The target was a DUF493 domain-containing protein from Flavobacteriales.

Target sequence: MADIVETNHNNPEEFYKSLKEKLESQHNFPEEYLFKFIVPGDSEKITEILRVFDGLKYTLSNRESSKGKYTSVSLQCFVMDADQVIDIYQKVAKIENVMML

Starting nanobody, numbered sequentially along the chain: QVQLQESGGGLVQAGGSLRLSCTTSGRTSSILVTSWFRQAPGEEREFVGAISALFGSTYYADSVKGRFTISRDNAKNTFYLQMNSLKTEDTAVYYCAAAVNKTKLDDPEDYDYWGQGTQVTVSS

Backbone model:
Amino acid sequence: MADIVETNHNNPEEFYKSLKEKLESQHNFPEEYLFKFIVPGDSEKITEILRVFDGLKYTLSNRESSKGKYTSVSLQCFVMDADQVIDIYQKVAKIENVMML
Amino acid sequence: QVQLQESGGGLVQAGGSLRLSCTTSGRTSSILVTSWFRQAPGEEREFVGAISALFGSTYYADSVKGRFTISRDNAKNTFYLQMNSLKTEDTAVYYCAAAVNKTKLDDPEDYDYWGQGTQVTVSS
Repeated sequence: MADIVETNHNNPEEFYKSLKEKLESQHNFPEEYLFKFIVPGDSEKITEILRVFDGLKYTLSNRESSKGKYTSVSLQCFVMDADQVIDIYQKVAKIENVMML
Repeated sequence: QVQLQESGGGLVQAGGSLRLSCTTSGRTSSILVTSWFRQAPGEEREFVGAISALFGSTYYADSVKGRFTISRDNAKNTFYLQMNSLKTEDTAVYYCAAAVNKTKLDDPEDYDYWGQGTQVTVSS
């Protein structure tokens, strides 16, 4: 089971404000953005993640670890701005036992 | 084009603590995940833990949960493995690794760049 341990989260609002600035400095939105997540090796977490992307066009790929304990989930999705990326991350962050990359 | 170098290994008594460092250089902005692996003589390389570059989220192997902590200092391009409550079975060469493309976390084949390793020896 993946354990999410956040080492620098003093205030979620400050974290996402800082993340937005980083995204804007590293990207030229709108563009294709690659979301990557790690989940336990059951499929229910993948379904929960996909619900966050309802109404969006994306390309999904997932791969089990070599020992089958975890699954890497990749969603390539065209996003309009950093705010859209942050919104997706905030929704996925509410799902237990999901590691965001 | 990413280079990693471990430091901080050595001899420590069981129950003791040790902190390893991994300094990254080169195109470090391309790194998605950095991780620690370890390898005892005659064994396969074993996943220890990982930290995501963007979120700082950590993930640990069951054998080290609660005893080891991964952290990072982005200003120094360095991430750390703090090892507490060490046991003799923690004796191994510890490697840091970086992935730029693939992220199964616990699979060595997904890591594109590796350090040279640092020996940790835990005596009883």

Every structure and binding outcome here was predicted by computation, not measured.

The first candidate carried L105F in the binder's CDR3 loop, where leucine rested against Ile38 on a target strand. With this substitution, the target was predicted to be held about equally tightly. The phenylalanine kept that contact and also reached the target's Tyr70 and Met99. Touching more surface brought no clear benefit, and the starting design stayed in place.

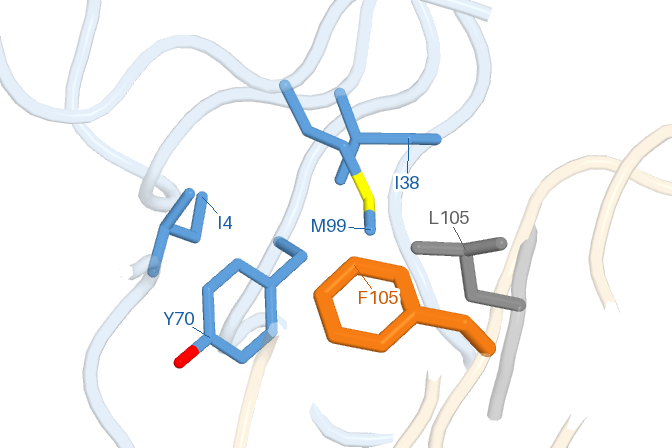
L105F beside target Ile38, Tyr70 and Met99, with the old side chain in gray, the new one in orange and the target's residues in blue. Each close-up shows one of several predicted models, with close polar atoms joined by dashes; the discussion ignores those that don't recur across predictions.

Next came L32F in CDR1, at a leucine that lay against the target's Lys36. Versus the starting design, this variant was modelled as a roughly equal binder. The ring met the same lysine and found no new partner, which suggests that its extra bulk had little to do there. Leucine was kept.

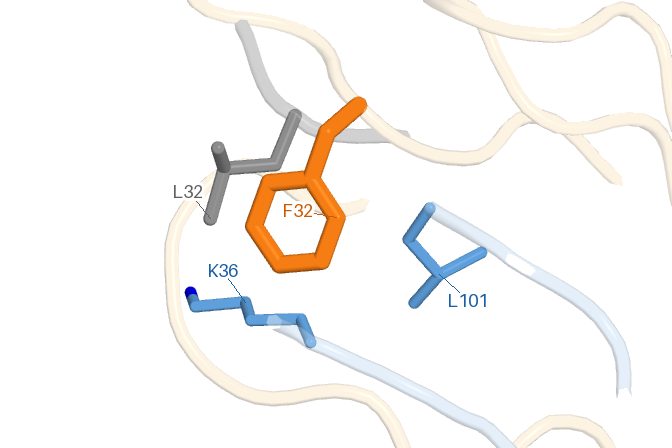
L32F with target Lys36 and Leu101.

K102L replaced a CDR3 lysine that only grazed the target's Arg63. Per the model, it probably boosted affinity, and this became the best design so far. The leucine merely brushed target Lys36 and Leu101, so its own contacts hardly explained the gain. Elsewhere, binder Ser52 gained a hydrogen bond to the backbone of target Met100, while binder Lys65 lost its salt bridge to target Asp3. Removing a positive charge near the target's Arg63 and Lys36 may have eased repulsion.

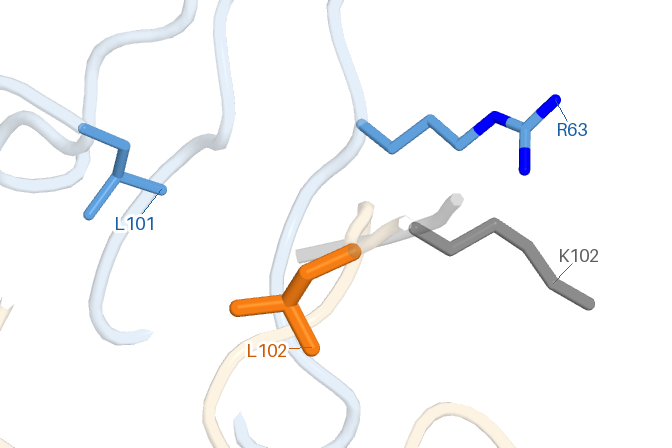
K102L with target Arg63 and Leu101.

In CDR2, G56N added a side chain to a glycine whose backbone hydrogen-bonded to the target's Thr7. Predicted affinity was essentially unaltered. The asparagine leaned on that threonine in place of the hydrogen bond, apparently swapping one modest interaction for another. The substitution was not carried forward.

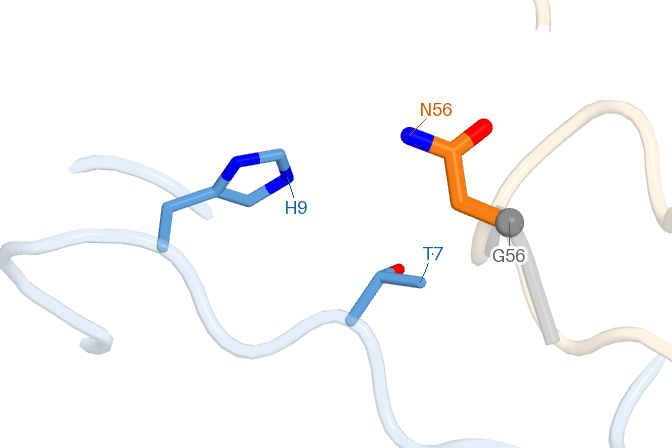
G56N with target Thr7 and His9.

L105F was then tried in the design carrying Leu102, where binder Leu105 touched the target's Ile38 and Tyr70. With the ring installed, the target was expected to be held about as tightly as before. The binder shifted on the target, and the phenylalanine settled against target Ile4 and Ile38. Other contacts came and went, including the loss of a salt bridge from binder Asp62 to target Lys69. These changes seemed to cancel out, and leucine stayed.

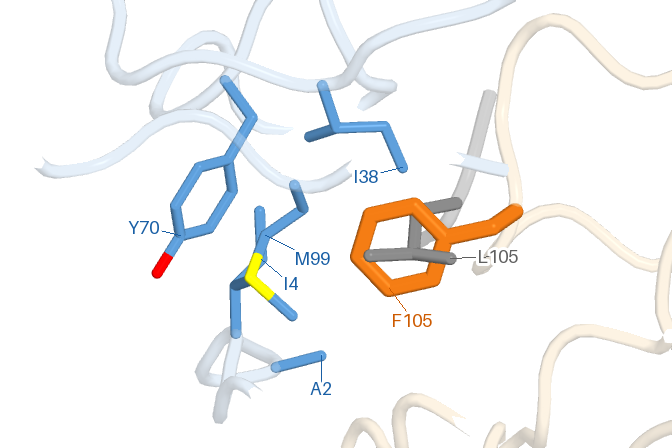
L105F with target Ile4, Ile38, Tyr70 and Met99.

S57K altered a CDR2 serine that sat loosely among the target's Ile4, Val5, Thr7, Met99 and Met100. Versus the best design so far, this variant was predicted to be a far weaker binder and was dropped. The model could not place it reliably on the target, leaving no new contacts to interpret. One possibility is that a charged side chain was too costly to bury between the target's two terminal segments.

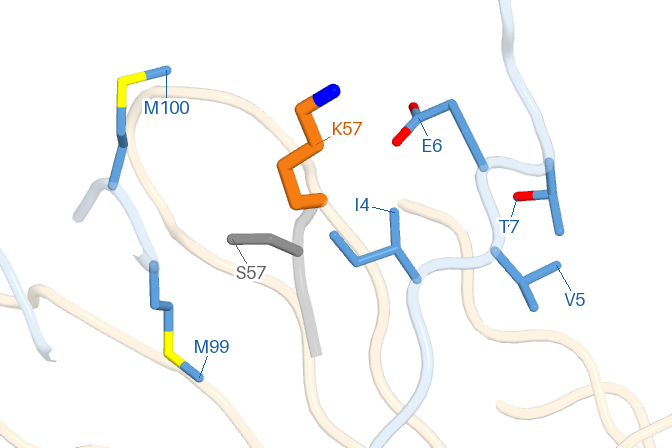
S57K with target Ile4, Val5, Thr7, Met99 and Met100.

S57Q put glutamine in place of that same loosely fitting serine. According to the model, it probably raised affinity, and it joined K102L in the best design so far. The glutamine lay against target Glu6 and Met99 and hydrogen-bonded to the backbone of target Val98 and Met100. Its neutral amide can both donate and accept hydrogen bonds, so it plausibly combined the reach that serine lacked with a match to the backbone that lysine could not offer.

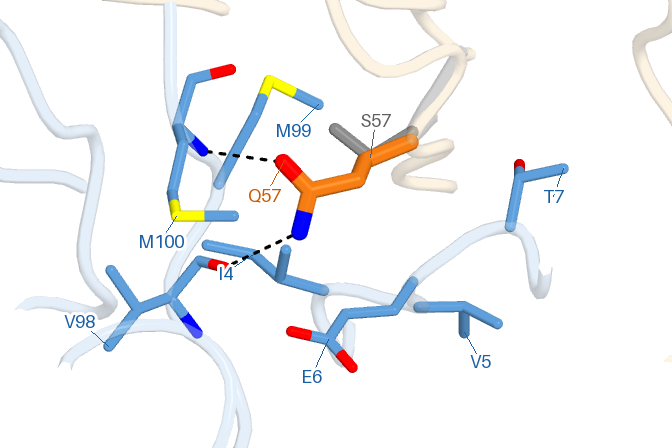
S57Q with target Glu6, Val98, Met99 and Met100.

The next candidate, L105Y/D106K, changed neighboring CDR3 residues. Leu105 had nestled against the target's Ile38, Tyr70 and Met99, and Asp106 against the same tyrosine. Predicted affinity was severely compromised, and neither substitution was kept. No dependable bound arrangement emerged. A hydroxyl in a greasy patch could have hurt, as could a charge reversal near the target's Lys69, but the pair did not separate these effects.

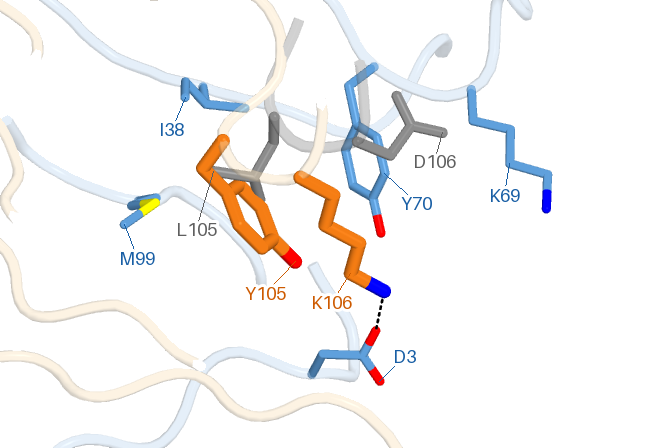
L105Y/D106K with target Ile38, Lys69, Tyr70 and Met99.

K104T shortened a CDR3 lysine that rested on Ser65 in a target loop. With threonine there, the target was predicted to be held far more tightly, and the substitution was adopted. The threonine kept the serine contact and added the target's Arg63, while binder Leu102 came against target Ser72. A compact, uncharged side chain could probably sit close to an arginine that would repel lysine. This echoed K102L, which had also removed positive charge facing this basic part of the target.

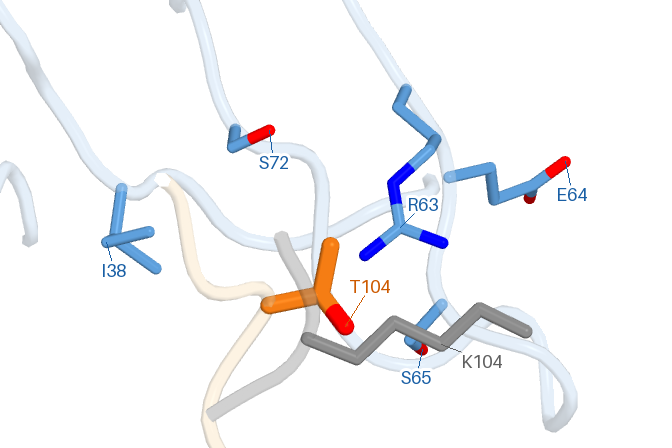
K104T with target Arg63, Ser65 and Ser72.

D106L replaced the CDR3 aspartate, which by then hydrogen-bonded to the target's Ser65 and touched its Tyr70. Per the model, this probably lowered affinity, so aspartate remained. The leucine made contact with target Lys69 and Tyr70, but its side chain could not form the hydrogen bond. Nonpolar contact was apparently a poor trade for that bond and for a negative charge beside a lysine-bearing loop.

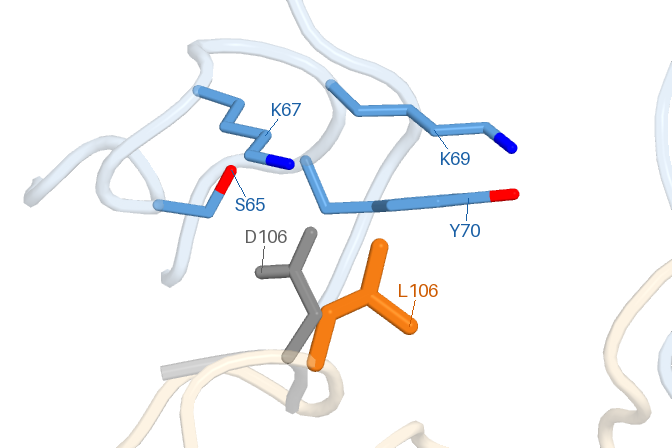
D106L with target Ser65, Lys67, Lys69 and Tyr70.

Q57L/L105G changed CDR2 and CDR3 together. Binder Gln57 had bonded to the backbone of target Val98 and Met100 while touching Ile4 and Met99, and binder Leu105 had covered target Ile38, Tyr70 and Met99. With both replaced, the target was expected to be held far more weakly, and the pair was set aside. The new Leu57 touched target Ile4, Glu6 and Met100 without the hydrogen bonds, while Gly105 scarcely reached target Ile38. Either the lost bonds or the lost hydrophobic filling could have been responsible.

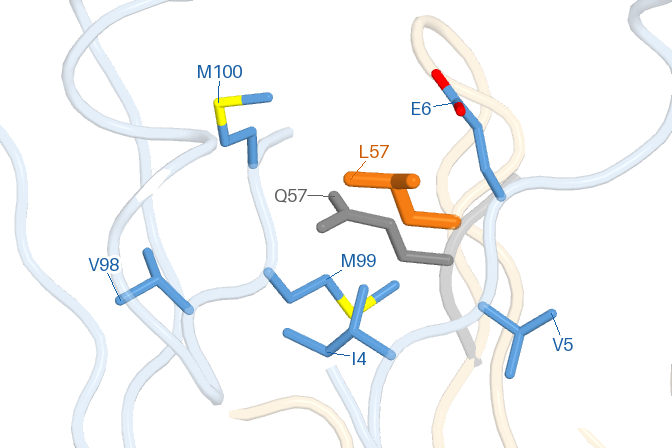
Q57L with target Ile4, Glu6, Val98, Met99 and Met100.

Q57S/N101E returned the backbone-binding glutamine to serine and put an acid in place of a CDR3 asparagine that skimmed the target's Lys36. Against the best design so far, this variant was computed to be a much weaker binder and was discarded. The serine made only glancing contacts, and the glutamate found no stable partner despite the nearby lysine. Losing glutamine probably contributed, given the earlier S57Q result, but the glutamate's share remained unknown.

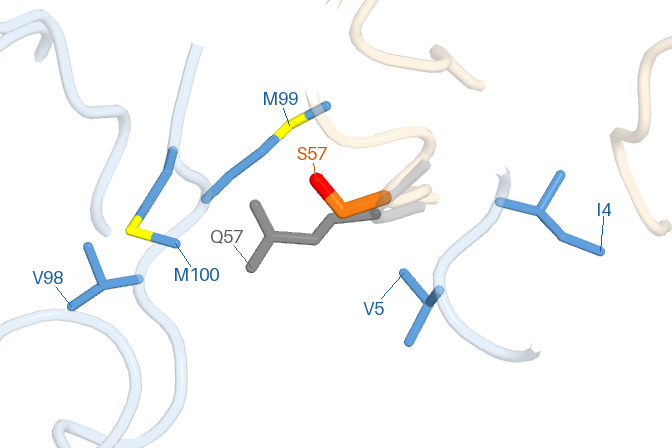
Q57S with target Ile4, Val5, Val98, Met99 and Met100.

L105F came up again, now alongside binder Gln57 and Thr104, with the leucine touching target Ile38, Tyr70 and Met99. Per the model, it probably cut affinity sharply, and leucine was retained. The ring kept the target's Ile38 and Met99 but lost Tyr70. Binder Thr104 also parted from target Arg63, and binder Asp107 lost its contact with target Ser65 and its hydrogen bond to the backbone of target Ser66. Bulk that earlier designs had tolerated may have disturbed a CDR3 loop that now fitted more closely.

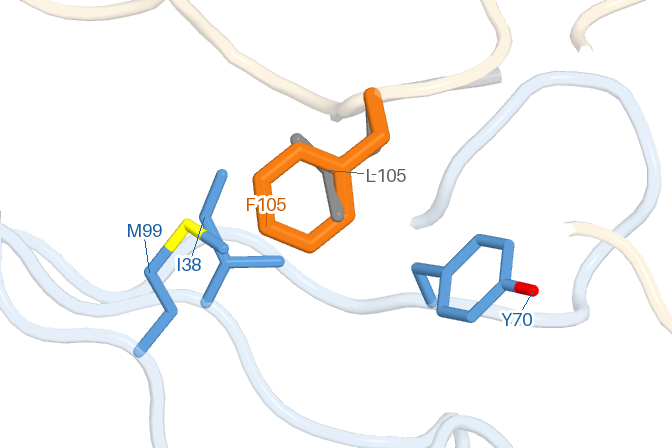
L105F with target Ile38, Tyr70 and Met99.

T104N exchanged the CDR3 threonine lying against target Arg63 and Ser65 for another small polar residue. Predicted affinity was heavily compromised, so threonine stayed. The asparagine held on to the serine but not the arginine, and contacts changed across the binder's loops. Being uncharged was evidently not enough at this position, and threonine's branched shape and methyl group probably mattered too.

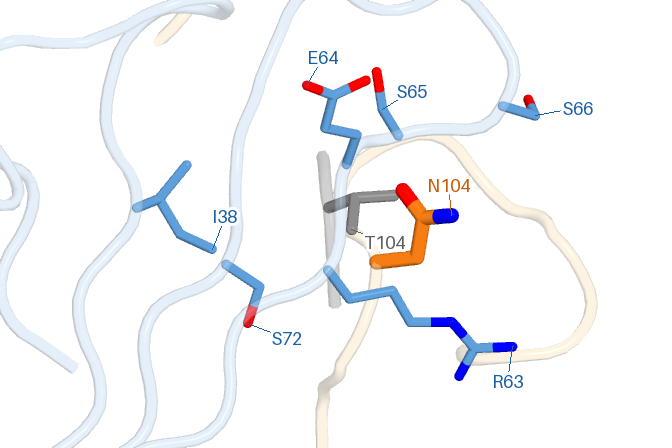
T104N with target Arg63, Ser65 and Ser72.

V33W/Y59I enlarged a CDR1 side chain and trimmed one in CDR2. The valine had touched target Leu101, while the tyrosine had met target Ala2, Ile38, Tyr70 and Met99 and hydrogen-bonded to the backbone of target Asn97. With this pair, the target was predicted to be held more tightly, and both substitutions were kept. The tryptophan spanned target Ile38 and Leu101, and the isoleucine fitted against target Ile4, Tyr70 and Met99. Together they may have covered this hydrophobic surface more snugly, though neither could be credited alone.

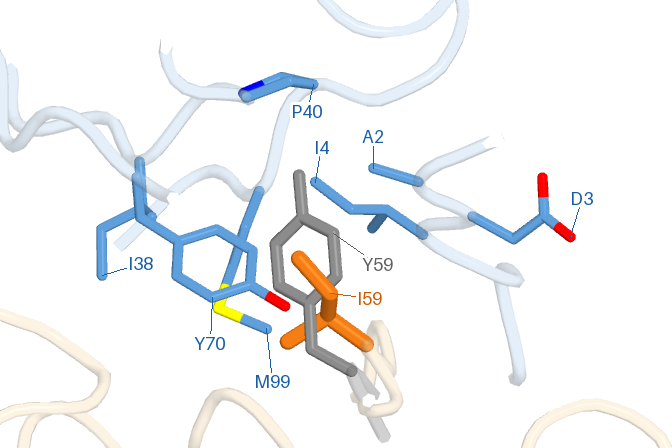
Y59I with target Ala2, Ile4, Ile38, Tyr70 and Met99.

F55V/G56N changed adjacent CDR2 residues. The phenylalanine had been tucked against the target's Met100 and its helical residues Phe15, Tyr16, Leu19 and Tyr89, while the glycine lightly touched the target from Val5 to Asn8. Predicted affinity was greatly compromised, and the pair was rejected. The model gave no trustworthy placement for the binder. Since G56N alone had been roughly neutral in an earlier design, the likelier cause was valine's inability to fill the space the ring had occupied.

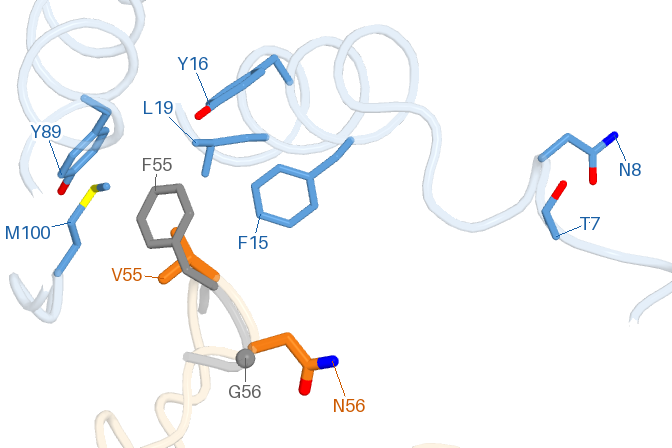
F55V/G56N with target Thr7, Phe15, Tyr16, Leu19, Tyr89 and Met100.

The best design overall carried V33W/S57Q/Y59I/K102L/K104T. It was predicted to bind far better than the starting nanobody, and its interface was modelled with confidence.

Final sequence: QVQLQESGGGLVQAGGSLRLSCTTSGRTSSILWTSWFRQAPGEEREFVGAISALFGQTIYADSVKGRFTISRDNAKNTFYLQMNSLKTEDTAVYYCAAAVNLTTLDDPEDYDYWGQGTQVTVSS

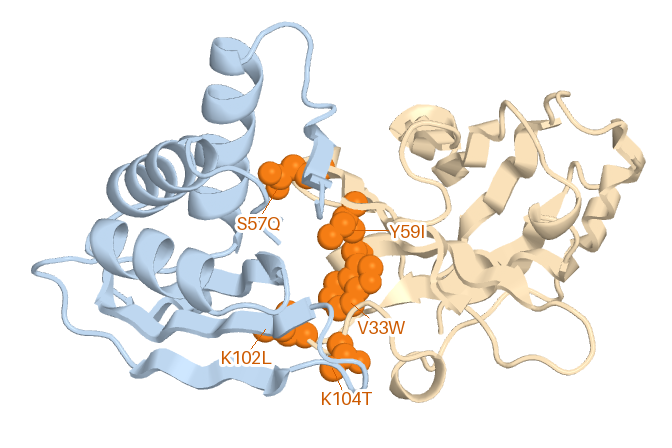
The whole final complex, with the target in pale blue, the binder in pale orange and the side chains that differ from the start as orange spheres.

For this target, the predictions favored hydrophobic side chains sized to fit their sites. The binder's aromatic Phe55 sat against the target's helices, while binder Trp33, Ile59 and Leu105 shared the surface formed by target Ile4, Ile38, Tyr70, Met99 and Leu101. The tryptophan and isoleucine were supported only as a pair. At binder position 57, the preferred residue was glutamine, neutral and long enough to hydrogen-bond to the target's backbone at Val98 and Met100.

Along CDR3, the predictions favored uncharged Leu102 and compact, branched Thr104 opposite the target's Lys36 and Arg63. Binder Asp106 and Asp107 supplied hydrogen bonds to target Ser65 and Ser66, and binder Asp62 and Asp110 formed salt bridges with target Lys69 and Arg63, respectively. The choices to avoid in the binder, by the same predictions, were lysine at 57, 102 or 104, asparagine at 104, leucine at 106, probably a small side chain at 55, and an aromatic ring at 105 once the surrounding loop fitted closely.